# Tuning a nanobody against a ribonuclease P protein

The starting design was a 114-residue nanobody set against a helix and neighbouring strands of its target, the protein component of ribonuclease P from the Parcubacteria group. Every effect reported here rests on a computed assessment of a predicted complex, so neither structures nor outcomes were measured.

Target sequence: MLKKTERLNRAAFSTYFASGKRTHGTYLTIITAPAETLLSSVVVGKKVSKKAPTRNSIKRRIYAQLETLAKKVGYTGVVIIIAKPDTAKLSRKDFQKAIEGELGRVIN

Starting design: QVQLVETGGGLVQPGGSLRLSCTASGFTFEIEAMTWYRQAPGKQRELVAVIIIVIDETNYTDSVRGRFTISRDNTKNMVYLQMNSLKPEDTAVYYCNVGGSDSWGQGTQVTVSS

Here is the predicted structure of the unmutated complex.
Amino acid sequence: MLKKTERLNRAAFSTYFASGKRTHGTYLTIITAPAETLLSSVVVGKKVSKKAPTRNSIKRRIYAQLETLAKKVGYTGVVIIIAKPDTAKLSRKDFQKAIEGELGRVIN
Amino acid sequence: QVQLVETGGGLVQPGGSLRLSCTASGFTFEIEAMTWYRQAPGKQRELVAVIIIVIDETNYTDSVRGRFTISRDNTKNMVYLQMNSLKPEDTAVYYCNVGGSDSWGQGTQVTVSS
């Protein structure tokens, strides 16, 4: 799981969210930009779930999968991950597989 | 193809107000953010304001915070910039954009002069 110090601050988040390169998938939109370290943020809106504990669980699971993949390949850069509403419909097993697949298209 | 049309610019005295509008069309993906940028003569285009639609949050560059307000139409495809307490330093061509699109409109000129 990524440490809090490897996450974007609010000002940098807004800048990269506005202008970063988008990769659109079924479950995620992934925004990237160059950086010398891994700087990440996971966004789960109320359209995914109106329950805050559910949104936080989805965030934690995506962060964990990102950390694993980025460490494996030595990835650096800004990575903002936006969860789409259909992520909430996935089983635990299907969630892990789908997120791994979509992250793998970008983090390589 | 994405098309962006900015309107509402003009000549105004310092301390005055303007409201800019932007219509976005031709996109094939869900818009996660809408933004206003500006470019003054001889300068690089700079971010002015962003509305992050997915979490309903706004942010502003420091020089306009408290004076400018970004908002959008509930229909999702229009964004506005209410500009109050305008200063000569706000003189620029203003552009809107959607989610990092490479497409740009012609912009709308805002001139703040006594």

Numbering is sequential along each chain, without an antibody scheme. In the binder's CDR1 loop, Phe29 lay against target His24, while Ala33 and Thr35 met target Phe17 and Ala18, respectively. Binder Glu32 paired with target Arg22. From CDR2, Ile52 and Val54 also touched target Phe17, and Asn59 hydrogen-bonded to target Ser14. In CDR3, Gly99 and Gly100 made backbone hydrogen bonds to target Arg22 and Ala18, respectively.

All mutations were in the binder. Each mutant was built on, and compared with, the best design so far, called the template.

## The helix face and target Arg22

The first mutant combined Phe29Tyr, beside target His24, with Ile52His, where isoleucine had rested on target Phe13 and Phe17. Per the model, binding moved downward, and the template was kept. Tyr29 still met target His24. His52 retained both aromatic neighbours and hydrogen-bonded to target Ser14, while binder Val54 reached target Val43. A polar ring may suit this greasy patch poorly, though the two mutations were not separated.

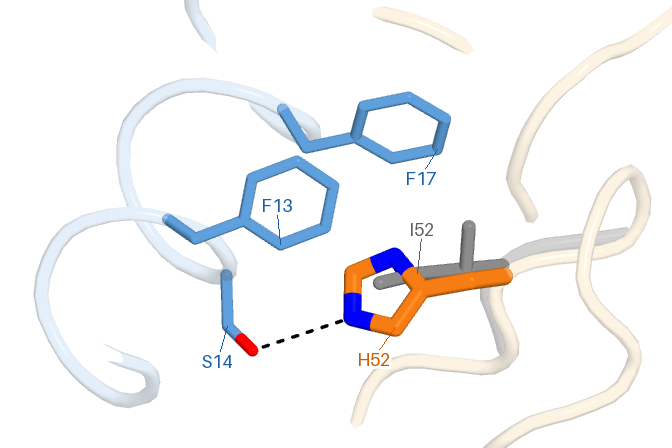
Ile52His beside target Phe13, Ser14 and Phe17, with the old side chain gray, the new one orange and target residues blue. Only one of the repeated predictions is pictured each time, with dashes for its possible hydrogen bonds; the description keeps to bonds found in a majority of the models.

Gly99Leu added a side chain where the backbone had bonded to target Arg22. Predicted affinity declined steeply. The mutant could not be placed reliably on the target, suggesting that CDR3 needed glycine's small size or backbone freedom here.

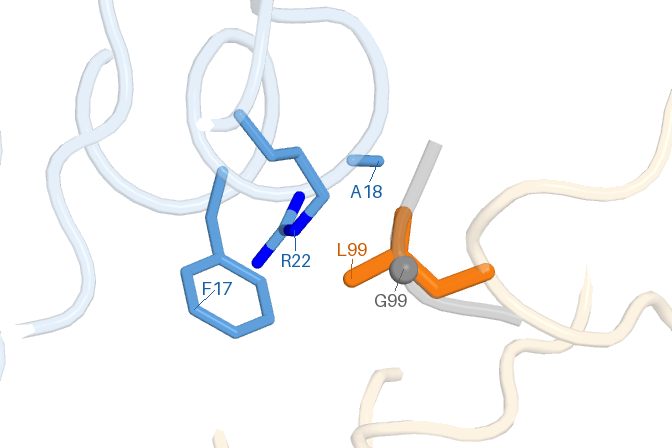
Gly99Leu near target Phe17, Ala18 and Arg22.

Glu32Asp shortened an acid that touched target Phe17 and Ile82, formed a salt bridge with target Arg22 and hydrogen-bonded to target Thr29. After this mutation the binder was predicted to bind much more tightly, and it became the template. Asp32 gave up the hydrogen bond but kept the rest. With one less methylene, it may have held its charge in place with less crowding or less loss of flexibility.

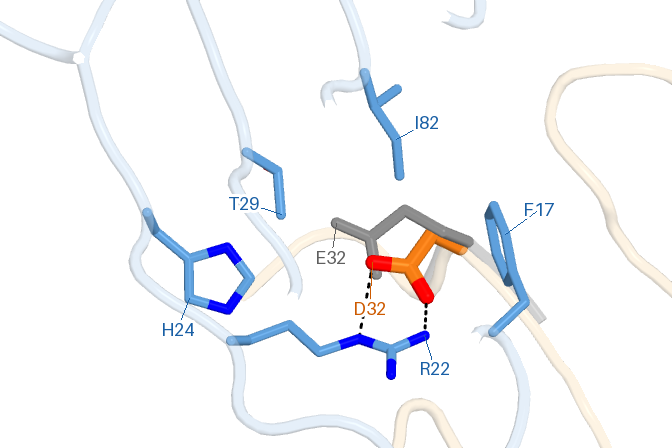
Glu32Asp among target Phe17, Arg22, His24, Thr29 and Ile82.

Asp32Asn removed that charge, alongside Thr58Leu at a CDR2 position whose backbone bonded to target Arg10 in the template. Modelled binding fell, so neither was retained. Asn32 kept its packing but offered target Arg22 only a hydrogen bond, and Leu58 had no lasting contact. Losing the ion pair was a plausible cost, though either mutation could have contributed.

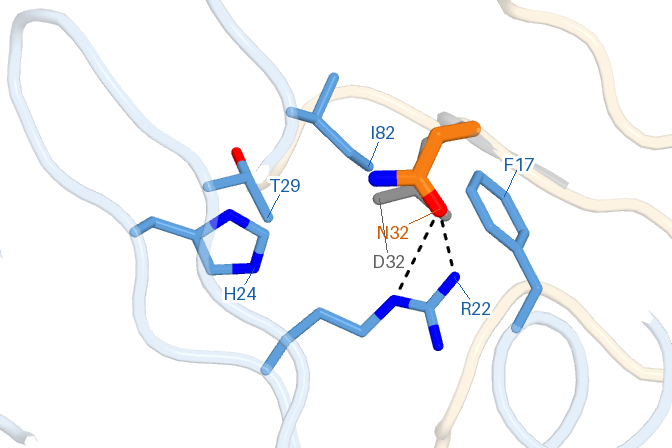
Asp32Asn with target Phe17, Arg22, His24, Thr29 and Ile82.

## The CDR2 edge and the CDR3 glycines

Phe29Tyr, next to target His24, returned with Glu57Phe, which replaced a CDR2 acid lacking a stable partner. The prediction was an improvement, and both entered the template. Tyr29 touched the same histidine, while Phe57 settled against target Arg10 and Phe13. Binder Val50, Ile55 and Asn59 gained contacts with target Ser14, Val43 and Arg10, respectively, although Gly99 lost its hydrogen bond. An aromatic ring can pack against both arginine and phenylalanine, which may have helped, but tyrosine's share was unknown.

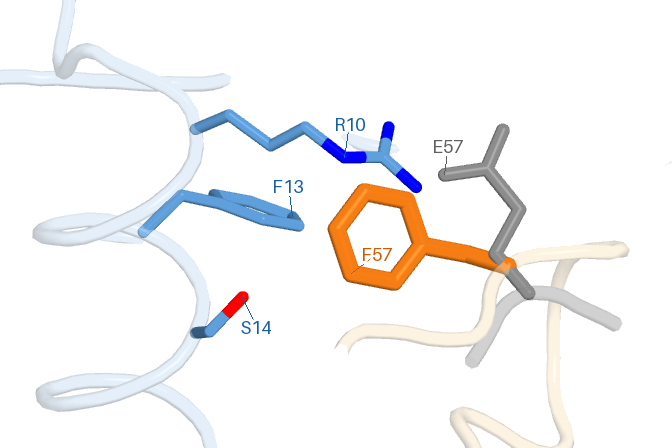
Glu57Phe beside target Arg10, Phe13 and Ser14.

Ile55Trp enlarged the residue on target Val43, and Gly99Trp enlarged one now only grazing target Phe17, Ala18 and Arg22. The binder was expected to bind far more loosely. No dependable arrangement emerged. Given the earlier leucine result, bulk at position 99 was a suspect, without clearing Trp55.

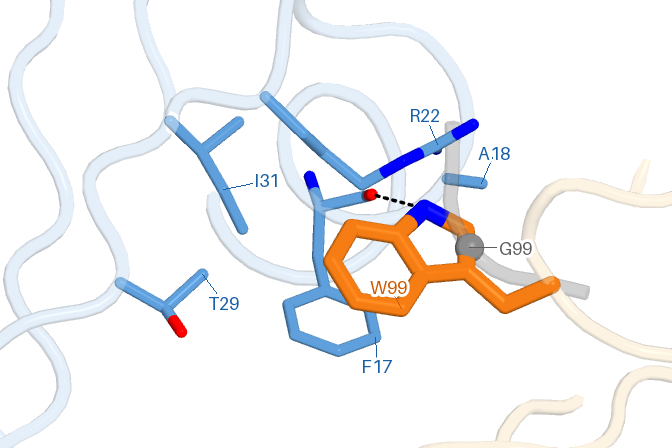
Gly99Trp near target Phe17, Ala18, Arg22, Thr29 and Ile31.

Asp32Leu replaced the acid paired with target Arg22, while Gly100Leu altered the residue joined backbone to backbone with target Ala18. Computed binding dropped sharply, and the binder's position became uncertain. Leucine cannot form a salt bridge at position 32, and it may also have crowded the close backbone approach at 100.

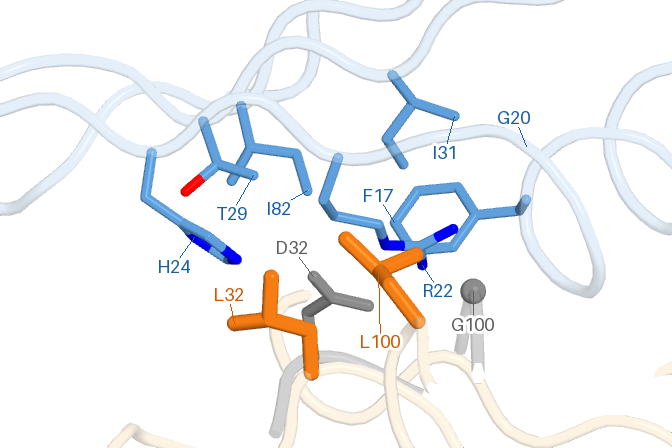
Gly100Leu and Asp32Leu overlaid on the template's pose, near target Phe17, Gly20, Arg22 and Ile82.

Tyr29Lys changed the ring on target His24, Asn59Asp the amide touching target Arg10 and Ser14, and Gly100Thr the backbone partner of target Ala18. Expected affinity showed a large decline. With no trustworthy complex to inspect, the cause remained open among two new charges and a branched residue in place of glycine.

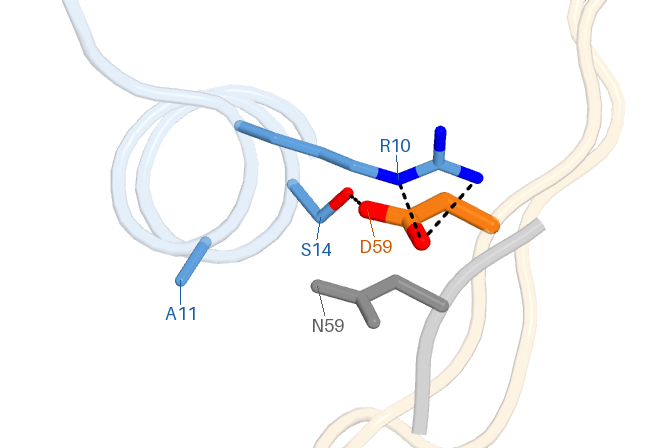
Asn59Asp beside target Arg10, Ala11 and Ser14.

## Around target Phe17

Ala33Ser added a hydroxyl against target Phe17, accompanied by Thr28Lys and Ile53Thr at positions with no persistent target contact. The binder was predicted to bind more tightly, and all three were carried forward. Ser33 stayed on the ring, Lys28 and Thr53 found no steady partners, and binder Leu47 lost a contact with target Ala18. These contacts did not explain the gain.

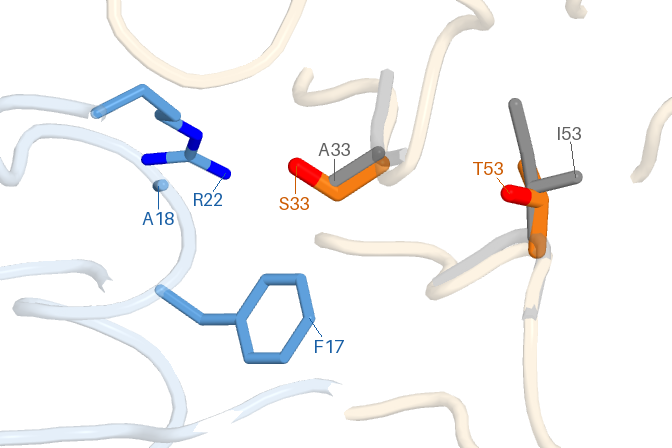
Ala33Ser and Ile53Thr, with target Phe17, Ala18 and Arg22.

Gly99Glu put an acid where glycine had brushed target Phe17, Ala18 and Arg22. Per the model, binding moved far downward. Glu99 formed a salt bridge with target Arg22 and a hydrogen bond to target His24, and binder Ser33 also bonded to the arginine. However, binder Asp32 lost its salt bridge and its packing on target Phe17 and Ile82. As with leucine and tryptophan, a side chain here seemed disruptive, in this case displacing a more valuable interaction.

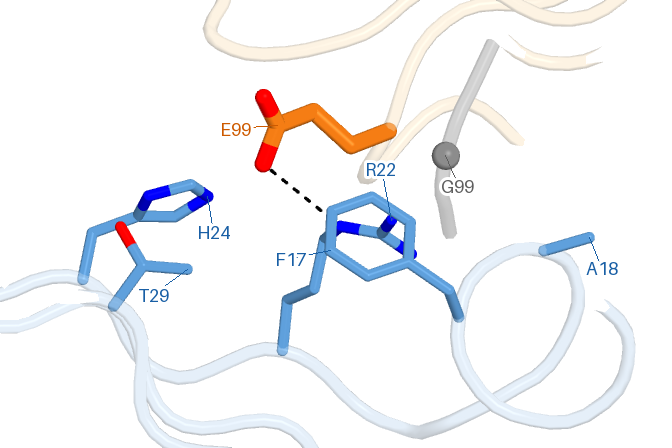
Gly99Glu among target Phe17, Ala18, Arg22, His24 and Thr29.

Ile52Arg introduced charge against target Phe13 and Phe17, and Phe57Tyr added a hydroxyl to the ring on target Arg10 and Phe13. Predicted affinity suffered badly, and no convincing binding mode was found. Arginine on a hydrophobic patch seemed the likelier problem, in keeping with the histidine mutant, though neither was tested alone.

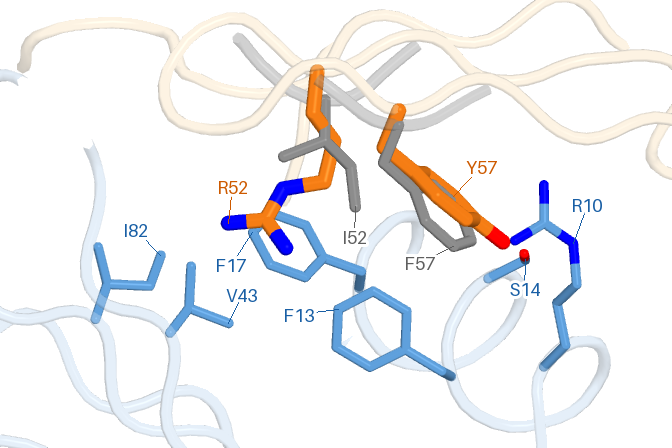
Phe57Tyr and Ile52Arg overlaid on the template's pose, near target Arg10, Phe13, Ser14 and Phe17.

## CDR2 from helix to strand

Asn59Pro replaced an amide that leaned on target Arg10 and hydrogen-bonded to target Ser14. The mutant was expected to bind more loosely. Pro59 merely touched the serine, binder Val50 lost contact with it, and binder Thr58 lost its backbone bond to target Arg10. Proline lacks the amide side chain and restricts the backbone, so it probably unsettled its neighbours too.

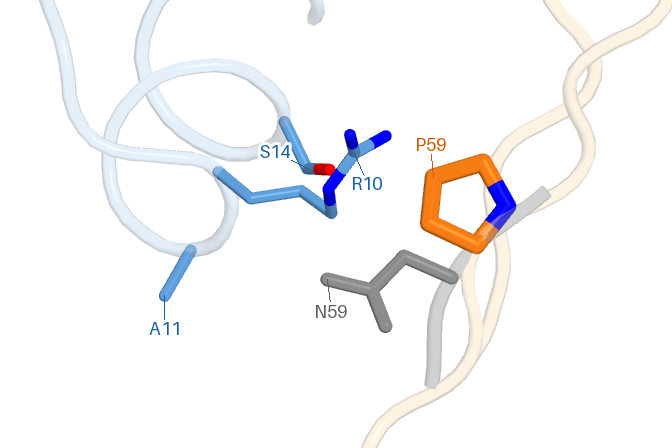
Asn59Pro beside target Arg10, Ala11 and Ser14.

Val54Asn and Ile55Leu changed the residues on target Ile82 and Val43, respectively, while Asn59Arg changed the partner of target Arg10 and Ser14. Modelled binding fell a long way, leaving no credible placement. A polar group against isoleucine, or one arginine facing another, could each have been costly.

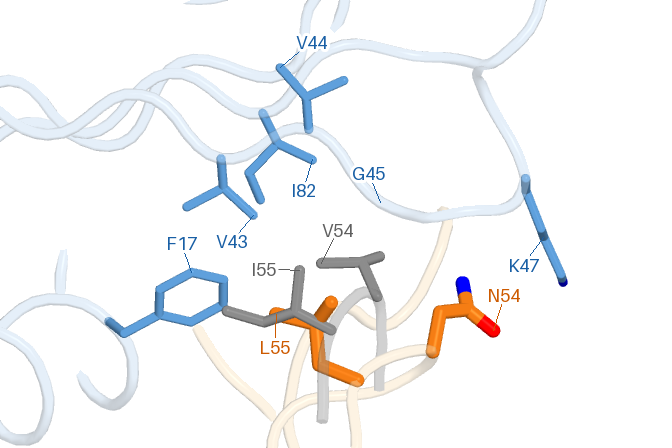
Ile55Leu and Val54Asn overlaid on the template's pose, near target Phe17, Val43, Gly45 and Ile82.

Ile55Val trimmed the side chain on target Val43, and Gly100Ile replaced the glycine bonded to target Ala18. The forecast for affinity was a decline. Val55 kept its contact, but Ile100 lost the backbone bond and only skimmed target Arg22 and His24. Binder Gly99 regained its bond to the arginine, suggesting that CDR3 had shifted to accommodate the extra bulk.

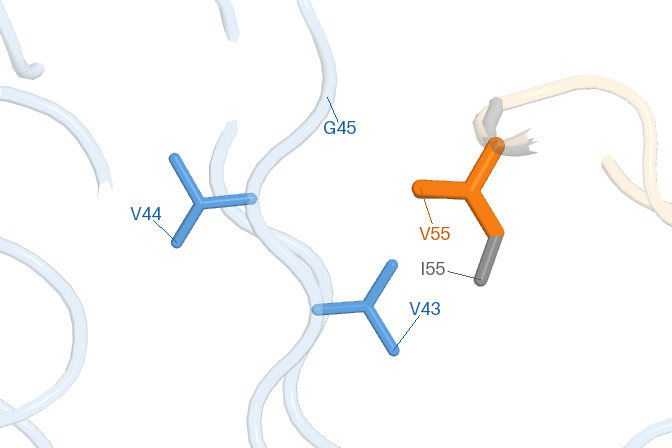
Ile55Val beside target Val43, Val44 and Gly45.

Asp32Glu lengthened the partner of target Arg22, Val54Ile enlarged the residue on target Ile82, and Phe57Glu removed the ring from target Arg10 and Phe13. The binder was predicted to bind less tightly. Glu32 recovered its hydrogen bond to target Thr29, and Ile54 added contacts with target Phe17 and Val43. Yet Glu57 found no stable partner, and binder Gly100 lost its backbone bond. Two mutations reversed changes from improved mutants, which probably outweighed any benefit from the added packing.

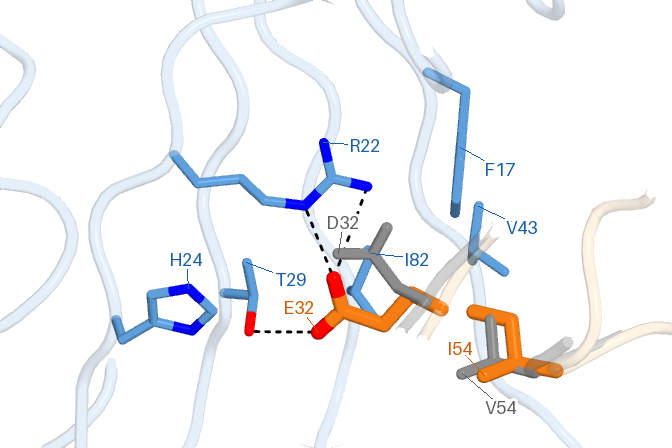
Asp32Glu and Val54Ile among target Phe17, Arg22, Thr29, Val43 and Ile82.

## The flanks and centre of the site

Glu30Trp replaced a CDR1 acid that formed a salt bridge with target Lys47. With it came Ile55Met, on target Val43, and Asn59Trp, on target Arg10 and Ser14. Computed binding moved steeply downward. Trp30 rested on target Pro85, Met55 additionally reached target Phe13, and Trp59 spread over target Arg10, Ala11 and Ser14. The wider packing apparently could not make up for a lost salt bridge and hydrogen bond.

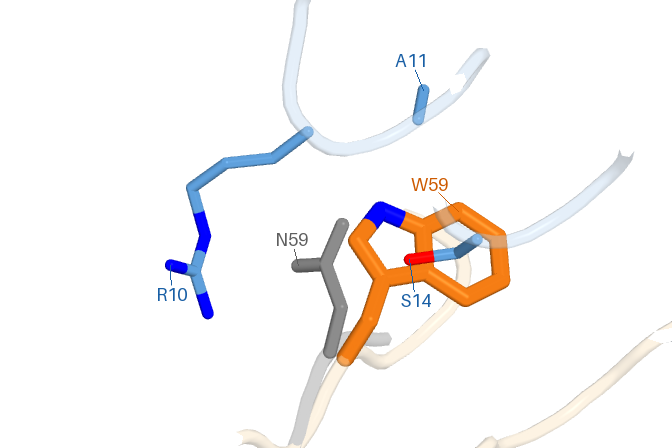
Asn59Trp beside target Arg10, Ala11 and Ser14.

Phe57Leu exchanged the ring on target Arg10 and Phe13 for an aliphatic group. Predicted affinity declined. Leu57 made only glancing contact with target Arg10 and Ser14. This single mutation suggested that hydrophobicity was not enough, and that phenylalanine's reach and flat face mattered.

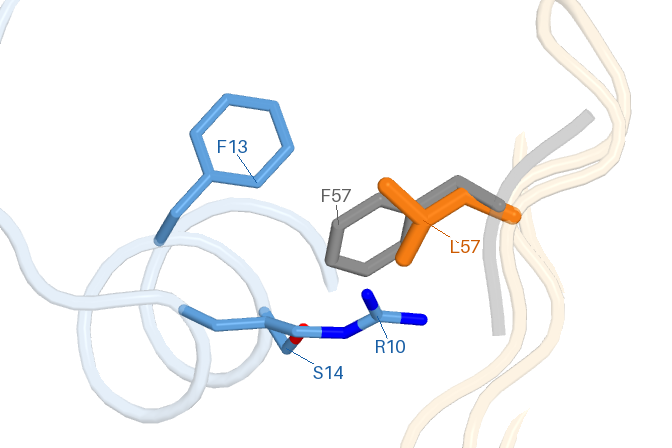
Phe57Leu near target Arg10, Phe13 and Ser14.

Ser33Trp placed a bulky ring system where serine had sat against target Phe17. The binder was expected to bind much more loosely, with no well-defined position on the target. A spot that accepted alanine and serine probably had too little room for tryptophan.

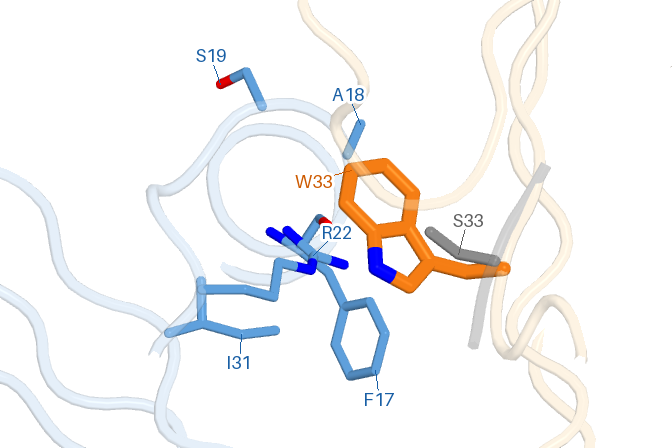
Ser33Trp overlaid on the template's pose, near target Phe17, Ala18, Ser19, Arg22 and Ile31.

## The resulting interface

The best design overall carried Thr28Lys, Phe29Tyr, Glu32Asp, Ala33Ser, Ile53Thr and Glu57Phe. It was predicted to bind far better than the starting design, through a confidently modelled interface.

Final design: QVQLVETGGGLVQPGGSLRLSCTASGFKYEIDSMTWYRQAPGKQRELVAVIITVIDFTNYTDSVRGRFTISRDNTKNMVYLQMNSLKPEDTAVYYCNVGGSDSWGQGTQVTVSS

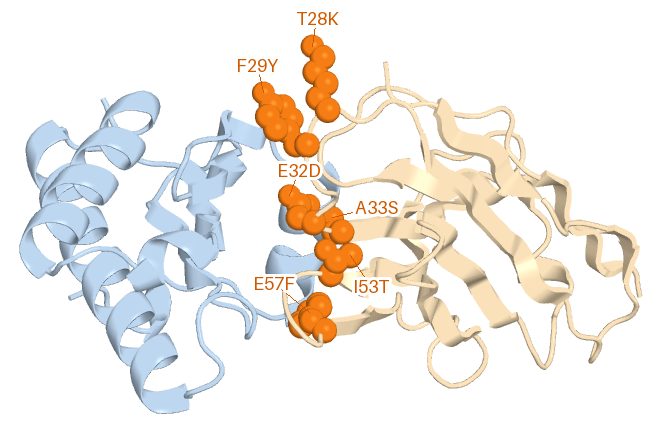
The whole final complex, with the target pale blue, the binder pale orange and side chains that differ from the start as orange spheres.

The predictions favored a short acid at binder position 32, paired with target Arg22 and tucked against target Phe17 and Ile82. They favored phenylalanine at binder position 57, facing target Arg10 and Phe13, and a small residue at 33, against target Phe17. Binder Asn59 suited target Ser14, while glycines at 99 and 100 appeared to let CDR3 approach the helix closely.

With less direct support, the predictions favored aliphatic binder residues at 52, 54 and 55 over the target's hydrophobic patch of Phe13, Phe17, Val43 and Ile82. The same held for an aromatic residue at binder position 29, beside target His24, and an acid at 30, beside target Lys47.

They argued against bulk at binder positions 33, 99 and 100, proline at 59, polar groups on the hydrophobic patch, and new contacts made at the expense of the salt bridge between binder Asp32 and target Arg22.